The target is an ATP-dependent DNA ligase from Mycolicibacterium, or one domain of it: MRATTEAVIVGAFAGHRGEVGTLVLAAHDEAGQLVLLGQVGTGFSGAERRRLATLLAGTEVSAPPVAVGASMSGVQWFKPRYVGEVAYREYHAGKGLRHASWKGLRSEPASGVCLPRDAGAAPG

The starting binder is an antibody Fv: VH: QVQLQQSGPELVRPGASVKISCKASGYTFTKYGMNWVKQRPGQGLEWIGWIAAYSDDTKYNEKFKGKATLTVDKSSSTAFMQLSSLTSEDSAVYFCATRLPDGRNYWGQGTTVTVSS VL: DIVMTQAAFSNPVTLGTSASISCRSSKSLDDSNYPTSLYWYLQRPGQSPQLLIYRISNRASGVPDRFSGSGSGTDFALRISRVEAEDVGVYYCGQIFRMSLTFGTGTKLELK

Computed backbone of the complex, before any changes:
Amino acid sequence: MRATTEAVIVGAFAGHRGEVGTLVLAAHDEAGQLVLLGQVGTGFSGAERRRLATLLAGTEVSAPPVAVGASMSGVQWFKPRYVGEVAYREYHAGKGLRHASWKGLRSEPASGVCLPRDAGAAPG
Amino acid sequence: QVQLQQSGPELVRPGASVKISCKASGYTFTKYGMNWVKQRPGQGLEWIGWIAAYSDDTKYNEKFKGKATLTVDKSSSTAFMQLSSLTSEDSAVYFCATRLPDGRNYWGQGTTVTVSS
Amino acid sequence: DIVMTQAAFSNPVTLGTSASISCRSSKSLDDSNYPTSLYWYLQRPGQSPQLLIYRISNRASGVPDRFSGSGSGTDFALRISRVEAEDVGVYYCGQIFRMSLTFGTGTKLELK
């Protein structure tokens, strides 16, 4: 019923001590640009959030690797290296993933992660 | 205003290496990737590979693994391709190309590499 | 790996008439979760390639409306209404999958 997509981790909000909060996700558009895909805040165990915090700590960067709006304050940005999978209801270009749920890390290279079908494009 | 300016023609000997450049202007270089394409005289287009300017991640056509090495210099907005162990099969025109949003697509003018003994 | 096949030559066309160029992939390009990234390029004599069509049927910036693309599965076509002299050149389809680009073999458009 729900679609899944691979997603590149590019940022995280702070969580509990030693944990990541909500992840900020990206994928490549057809121009090969890494763009904002959405956010995912559910589907993690506490242990998973701690593991992700440790894993991502070595890849911190000061500037976002994707274009973001002004409302993205409070995000720690990371090099676009690690890939996970998320379940979601719909993807809308410019708005992001709806009802995203984390499904775990994947070994796929970040370079192969592409935007899923835009539900707002053409009917049917 | 978007422009990809490639380095000039190269005449090189078999067994040597060559590094050609592609300087980008008119867009945010670090947001996008750069493709490289080979075209031998009178022949079609072959995709060599792609490099993400934002992360240095690469993807290569299997045919060109070990032959081509793609790099970028973010500070100069320049992409590079090094070709190693040159043979006559490497004599070709090489293009850099980038895809931008909304159907924009830009190609460099091409760099001719001639491998002769 | 996906192979994109084109006939080497189109049927010669008279200026002002229509031309059609076909592209066939070795595997279906349809995917339930991801859009089909099928492109068309023109390389005029002595020039770099230029993008004409992206995502099967969308014209690139500055491309006249006499160019149109269509197709699905393994079969794709570029149509040119009212062919003009500057349309002479080699037409390539191209497919992008996980950032890998595969070009078709190229079709030369010739005038009668």

Numbering is sequential along each chain. Binder residues are marked VH or VL, and unmarked residues belong to the target. All structures and effects are computed rather than measured, each effect coming from a comparison of predicted interfaces.

The site comprises the strands and turn from H28 to L34, the stretch from P109 to R117 and the strand from T4 to E6. Initially, VH Y32 lies against Q33, VH W50 against H28 and S111, and VH Y54 against L34. VL R55 and VL R98 form salt bridges with E30 and E6, respectively, while the CDR-L1 backbone hydrogen-bonds to R117.

Round 1 substitutes Y to N at VH position 32 and W to Y at VH position 50. By the model's reckoning, this variant binds more weakly than the starting design, which remains the baseline. It cannot be placed reliably on the target, so its contacts are unknown. Smaller side chains plausibly cover Q33, H28 and S111 less well, although the substitutions cannot be judged separately.

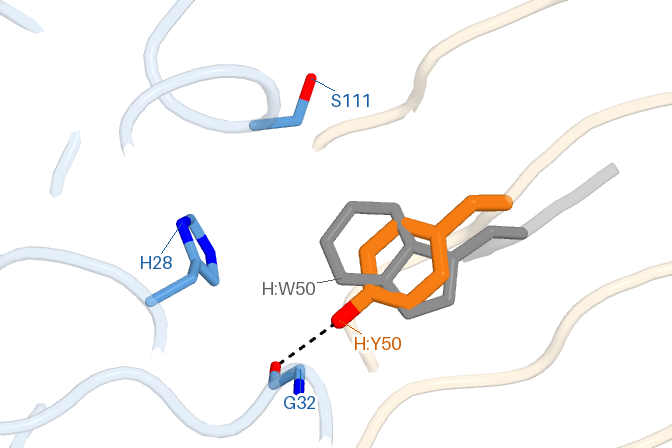
W to Y at VH position 50 is shown near H28, G32 and S111, with the old side chain gray, the new one orange and target residues blue. Only one of the repeated predictions is pictured each time, with dashes for its possible hydrogen bonds; the discussion ignores those that don't recur across predictions.

Round 2 substitutes N to D at VL position 33 and Y to R at VL position 34. Swapped into the baseline, the pair is predicted to impair binding and is dropped. Backbone hydrogen bonds to R117 persist. VL R34 reaches the backbone of C114 and L115, but gives up the tyrosine's hydrogen bond to T5 and its packing against L115 and P116. The new polar contacts may be poor compensation for an aromatic ring.

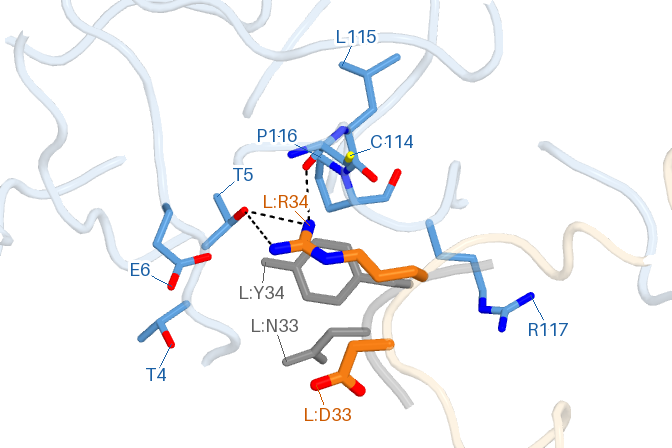
N to D at VL position 33 and Y to R at VL position 34 appear near T5 and C114 to R117.

Round 3 combines P to D at VH position 101 with Y to M at VL position 34. The computed outcome is a greatly destabilized complex, and the baseline stands. No dependable pose emerges. Methionine lacks the ring and hydroxyl used by VL Y34, while aspartate, replacing a proline that grazes A31, may bring negative charge too near D29 and E30.

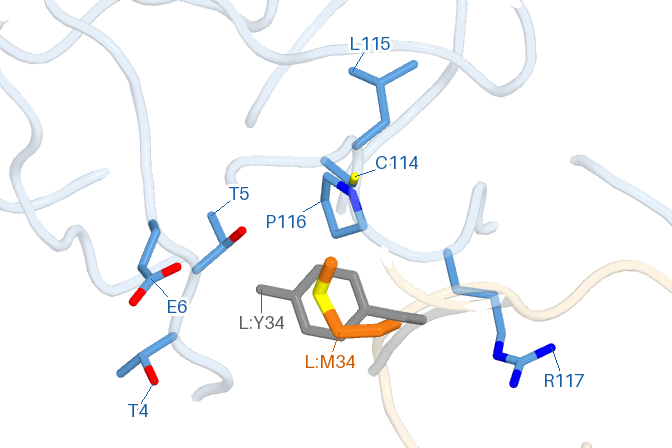
Y to M at VL position 34 is drawn with T5, L115 and P116.

Round 4 substitutes R to I at VH position 99. In the model, the variant binds about as well as the baseline, and it is not adopted. Isoleucine preserves the packing against A31 but loses the hydrogen bond to the E30 backbone, suggesting that this bond contributes little on balance.

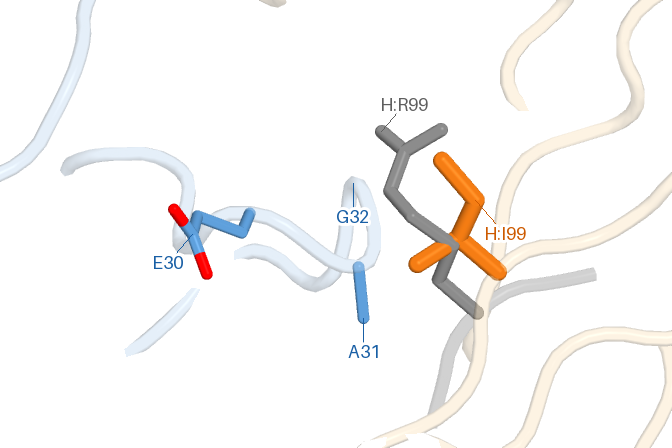
R to I at VH position 99 is shown beside E30, A31 and G32.

Round 5 substitutes R to T at VH position 99 and L to I at VH position 100. Placed in the baseline, these changes are expected to weaken binding and are discarded. VH T99 still rests against A31 without the bond to E30, and VH position 100 stays peripheral. These contacts resemble those of round 4 and do not explain the decline.

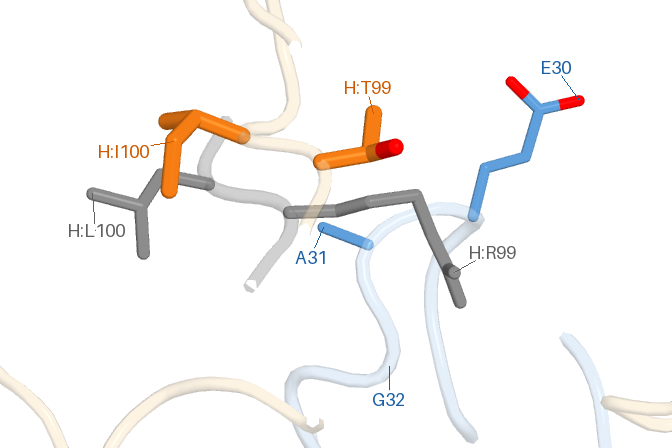
R to T at VH position 99 and L to I at VH position 100 appear with E30 to G32.

Round 6 pairs R to L at VH position 99 with N to K at VL position 33. The predicted outcome is a more stable complex, which becomes the baseline. VH L99 trades the hydrogen bond to E30 for packing against it, and still meets A31. VL K33 retains the backbone bond to R117 and, being longer, also reaches the T4 backbone. Elsewhere, the VH T58 backbone bonds to S111, and VL R98 shifts its packing from G112 to C114. Either substitution could account for the gain.

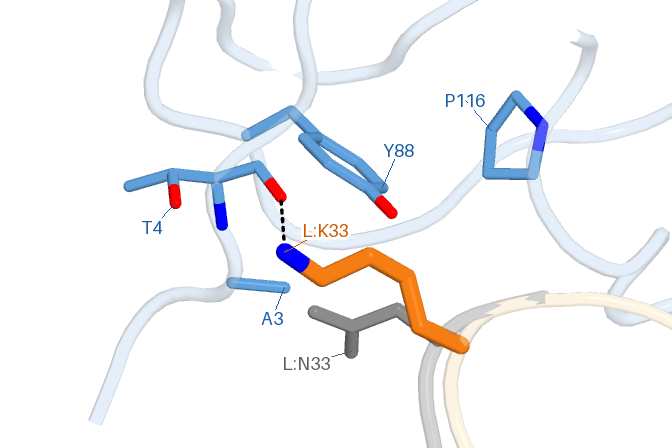
N to K at VL position 33 is drawn with A3, T4, Y88 and P116.

Round 7 substitutes K to N at VL position 33, restoring the original residue. The model rates this variant a weaker binder than the baseline, so lysine stays. The R117 bond survives, but the T4 bond disappears, as does packing of VL Y34 and VL R98 against C114. This isolates a benefit of lysine, probably arising from its reach to T4.

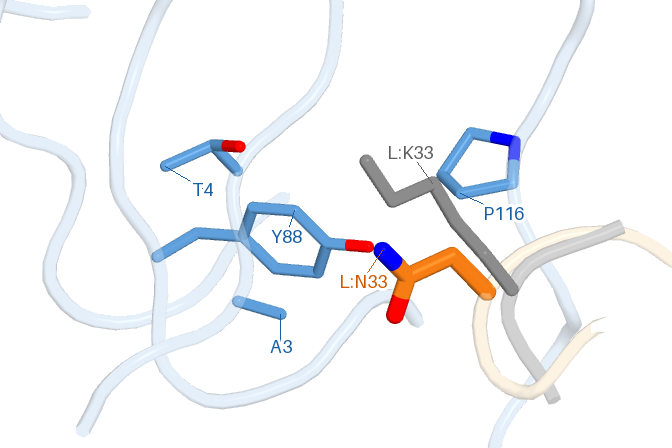
K to N at VL position 33 is shown near A3, T4, Y88 and P116.

Round 8 substitutes T to I at VL position 36 and I to R at VL position 96. Introduced together, they boost predicted binding and are carried forward. VL I36 only skims R117 and G124, whereas VL R96 packs against E30, which the isoleucine scarcely reached. Positive charge plausibly suits this acidic neighbor, but the effect is not isolated, and the CDR-L1 backbone also rearranges its bonds to R117.

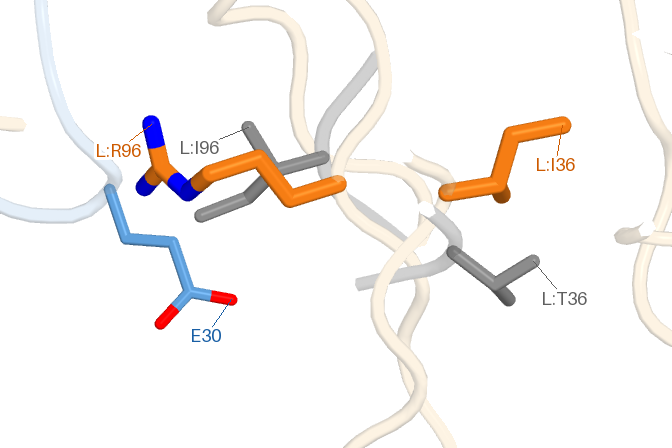
I to R at VL position 96 and T to I at VL position 36 are drawn with E30.

Round 9 combines L to Y at VH position 99 with Y to T at VL position 39. The modelled result is a less stable complex, and neither is kept. Despite its bulk, VH Y99 merely brushes A31 and loses the leucine's light touch on E30. VL T39 appears too short to replace the tyrosine's hydrogen bond to E30.

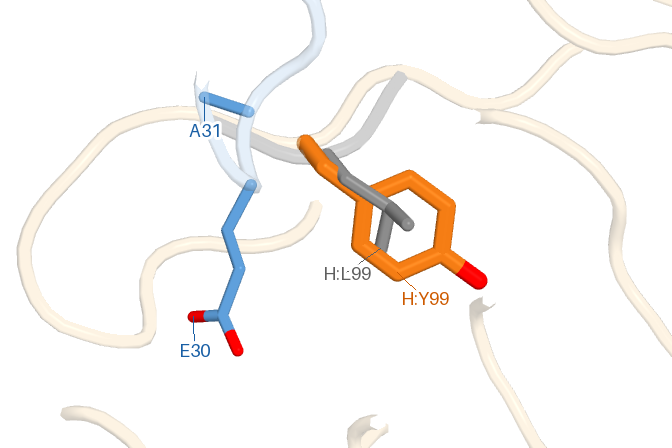
L to Y at VH position 99 appears beside E30 and A31.

Round 10 substitutes Y to Q at VH position 32 and K to Y at VL position 33. By the model's estimate, the variant is a far weaker binder than the baseline, which is retained. Its placement is uncertain. Removing the ring that covers A31 and Q33 may contribute, as may removing the lysine that bonds to T4.

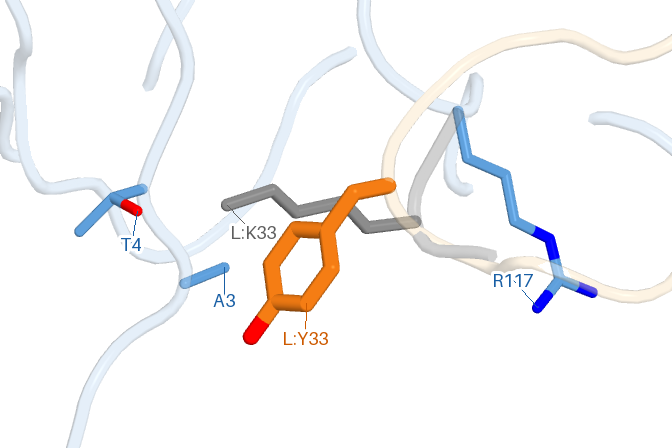
K to Y at VL position 33 is shown with A3, T4 and R117.

Round 11 substitutes P to S at VH position 101. Swapped into the baseline, serine is predicted to strengthen binding and is adopted. Proline makes only glancing contact with A31 and cannot donate a hydrogen bond. The small, hydroxyl-bearing serine bonds to D29 and Q33, which likely explains the improvement.

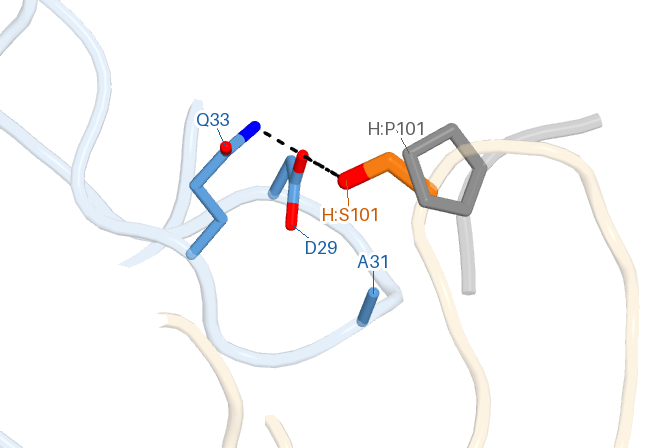
P to S at VH position 101 is drawn with D29, A31 and Q33.

Round 12 pairs Y to R at VH position 32 with S to N at VL position 37. The computed outcome is strong destabilization, and both are dropped. VH R32 hydrogen-bonds to Q33 but forfeits the ring's packing against A31 and Q33, while VL N37 loses the serine's bond to E30. The backbone bond between VH G33 and A31 also goes, suggesting a looser grip on the whole turn.

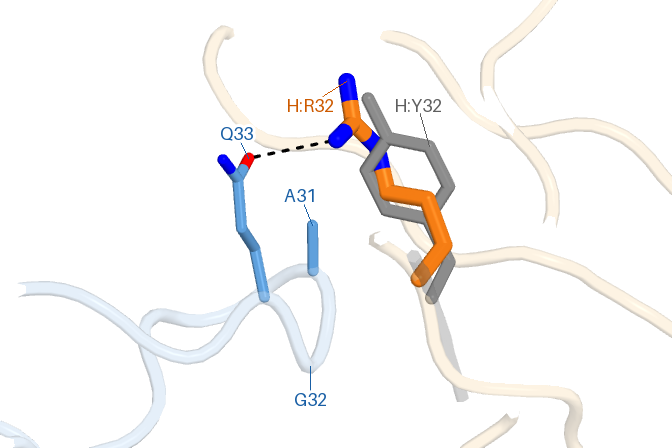
Y to R at VH position 32 appears near A31, G32 and Q33.

Round 13 substitutes G to A at VH position 33. The model judges the variant a weaker binder than the baseline, so glycine remains. The backbone bond to A31 holds, but packing is lost between VH Y54 and H28 and between VH L99 and A31. The added methyl group may nudge neighboring side chains out of place.

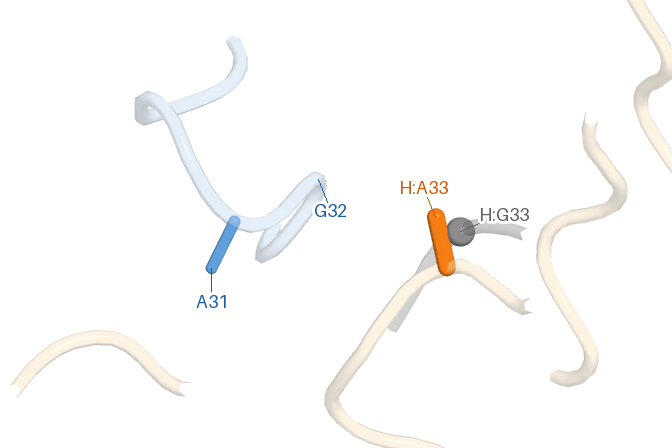
G to A at VH position 33 is shown beside A31 and G32.

Round 14 substitutes Y to F at VH position 32 and R to Y at VL position 98. Put into the baseline, they are expected to impair binding severely and are rejected. No trustworthy pose is available. Phenylalanine keeps a ring, whereas tyrosine cannot reproduce the salt bridge from VL R98 to E6, making lost charge a plausible but unproven cause.

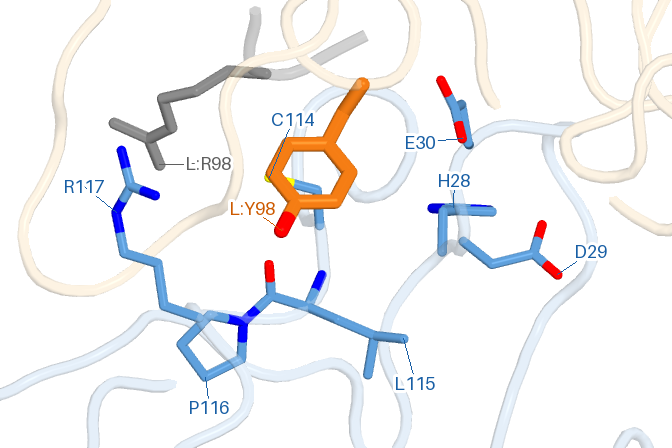
R to Y at VL position 98 is overlaid on the baseline pose, near H28 to E30 and C114 to R117.

Round 15 combines D to N at VH position 57 with Y to D at VL position 39. The predicted result is a destabilized complex, and the baseline is unchanged. VH N57 stays against S111 and adds a bond to the P80 backbone. However, VL D39 loses the hydrogen bond to E30 and may repel that carboxylate. Bonds from VH G33 to A31 and from VH S101 to D29 also vanish.

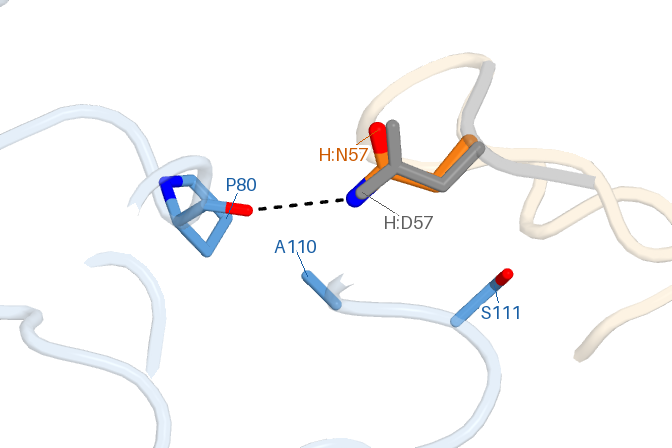
D to N at VH position 57 is drawn with P80, A110 and S111.

The best design overall comes from round 11 and is predicted to bind far better than the start. It has acquired VH L99, VH S101, VL K33, VL I36 and VL R96: VH: QVQLQQSGPELVRPGASVKISCKASGYTFTKYGMNWVKQRPGQGLEWIGWIAAYSDDTKYNEKFKGKATLTVDKSSSTAFMQLSSLTSEDSAVYFCATLLSDGRNYWGQGTTVTVSS VL: DIVMTQAAFSNPVTLGTSASISCRSSKSLDDSKYPISLYWYLQRPGQSPQLLIYRISNRASGVPDRFSGSGSGTDFALRISRVEAEDVGVYYCGQRFRMSLTFGTGTKLELK

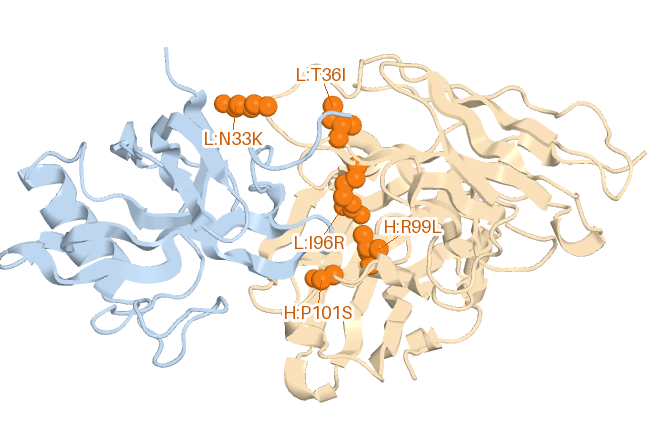
The final complex shows the target in pale blue, the binder in pale orange and the substituted side chains as orange spheres.

The predictions favor a binder that surrounds the target's D29 to Q33 turn. E30 is met by positive side chains at VL R55 and VL R96 and by hydroxyls at VL S37 and VL Y39. The rest of the turn suits a ring at VH Y32, glycine at VH position 33 and a small hydrogen-bonding residue at VH S101, with an aliphatic side chain accommodated at VH position 99. Further out, the favored design places a long, basic VL K33 at T4, an aromatic VL Y34 against T5 and P116, and a charged VL R98 at E6. The rings of VH W50 and VH Y54 cover H28, and the CDR-L1 backbone holds R117.

The predictions disfavor enlarging VH G33 or returning VL K33 to asparagine. Less certainly, because the evidence comes from paired substitutions, they also disfavor removing the interface tyrosines, shrinking VH W50, giving up the E6 salt bridge or placing acidic side chains near D29 and E30.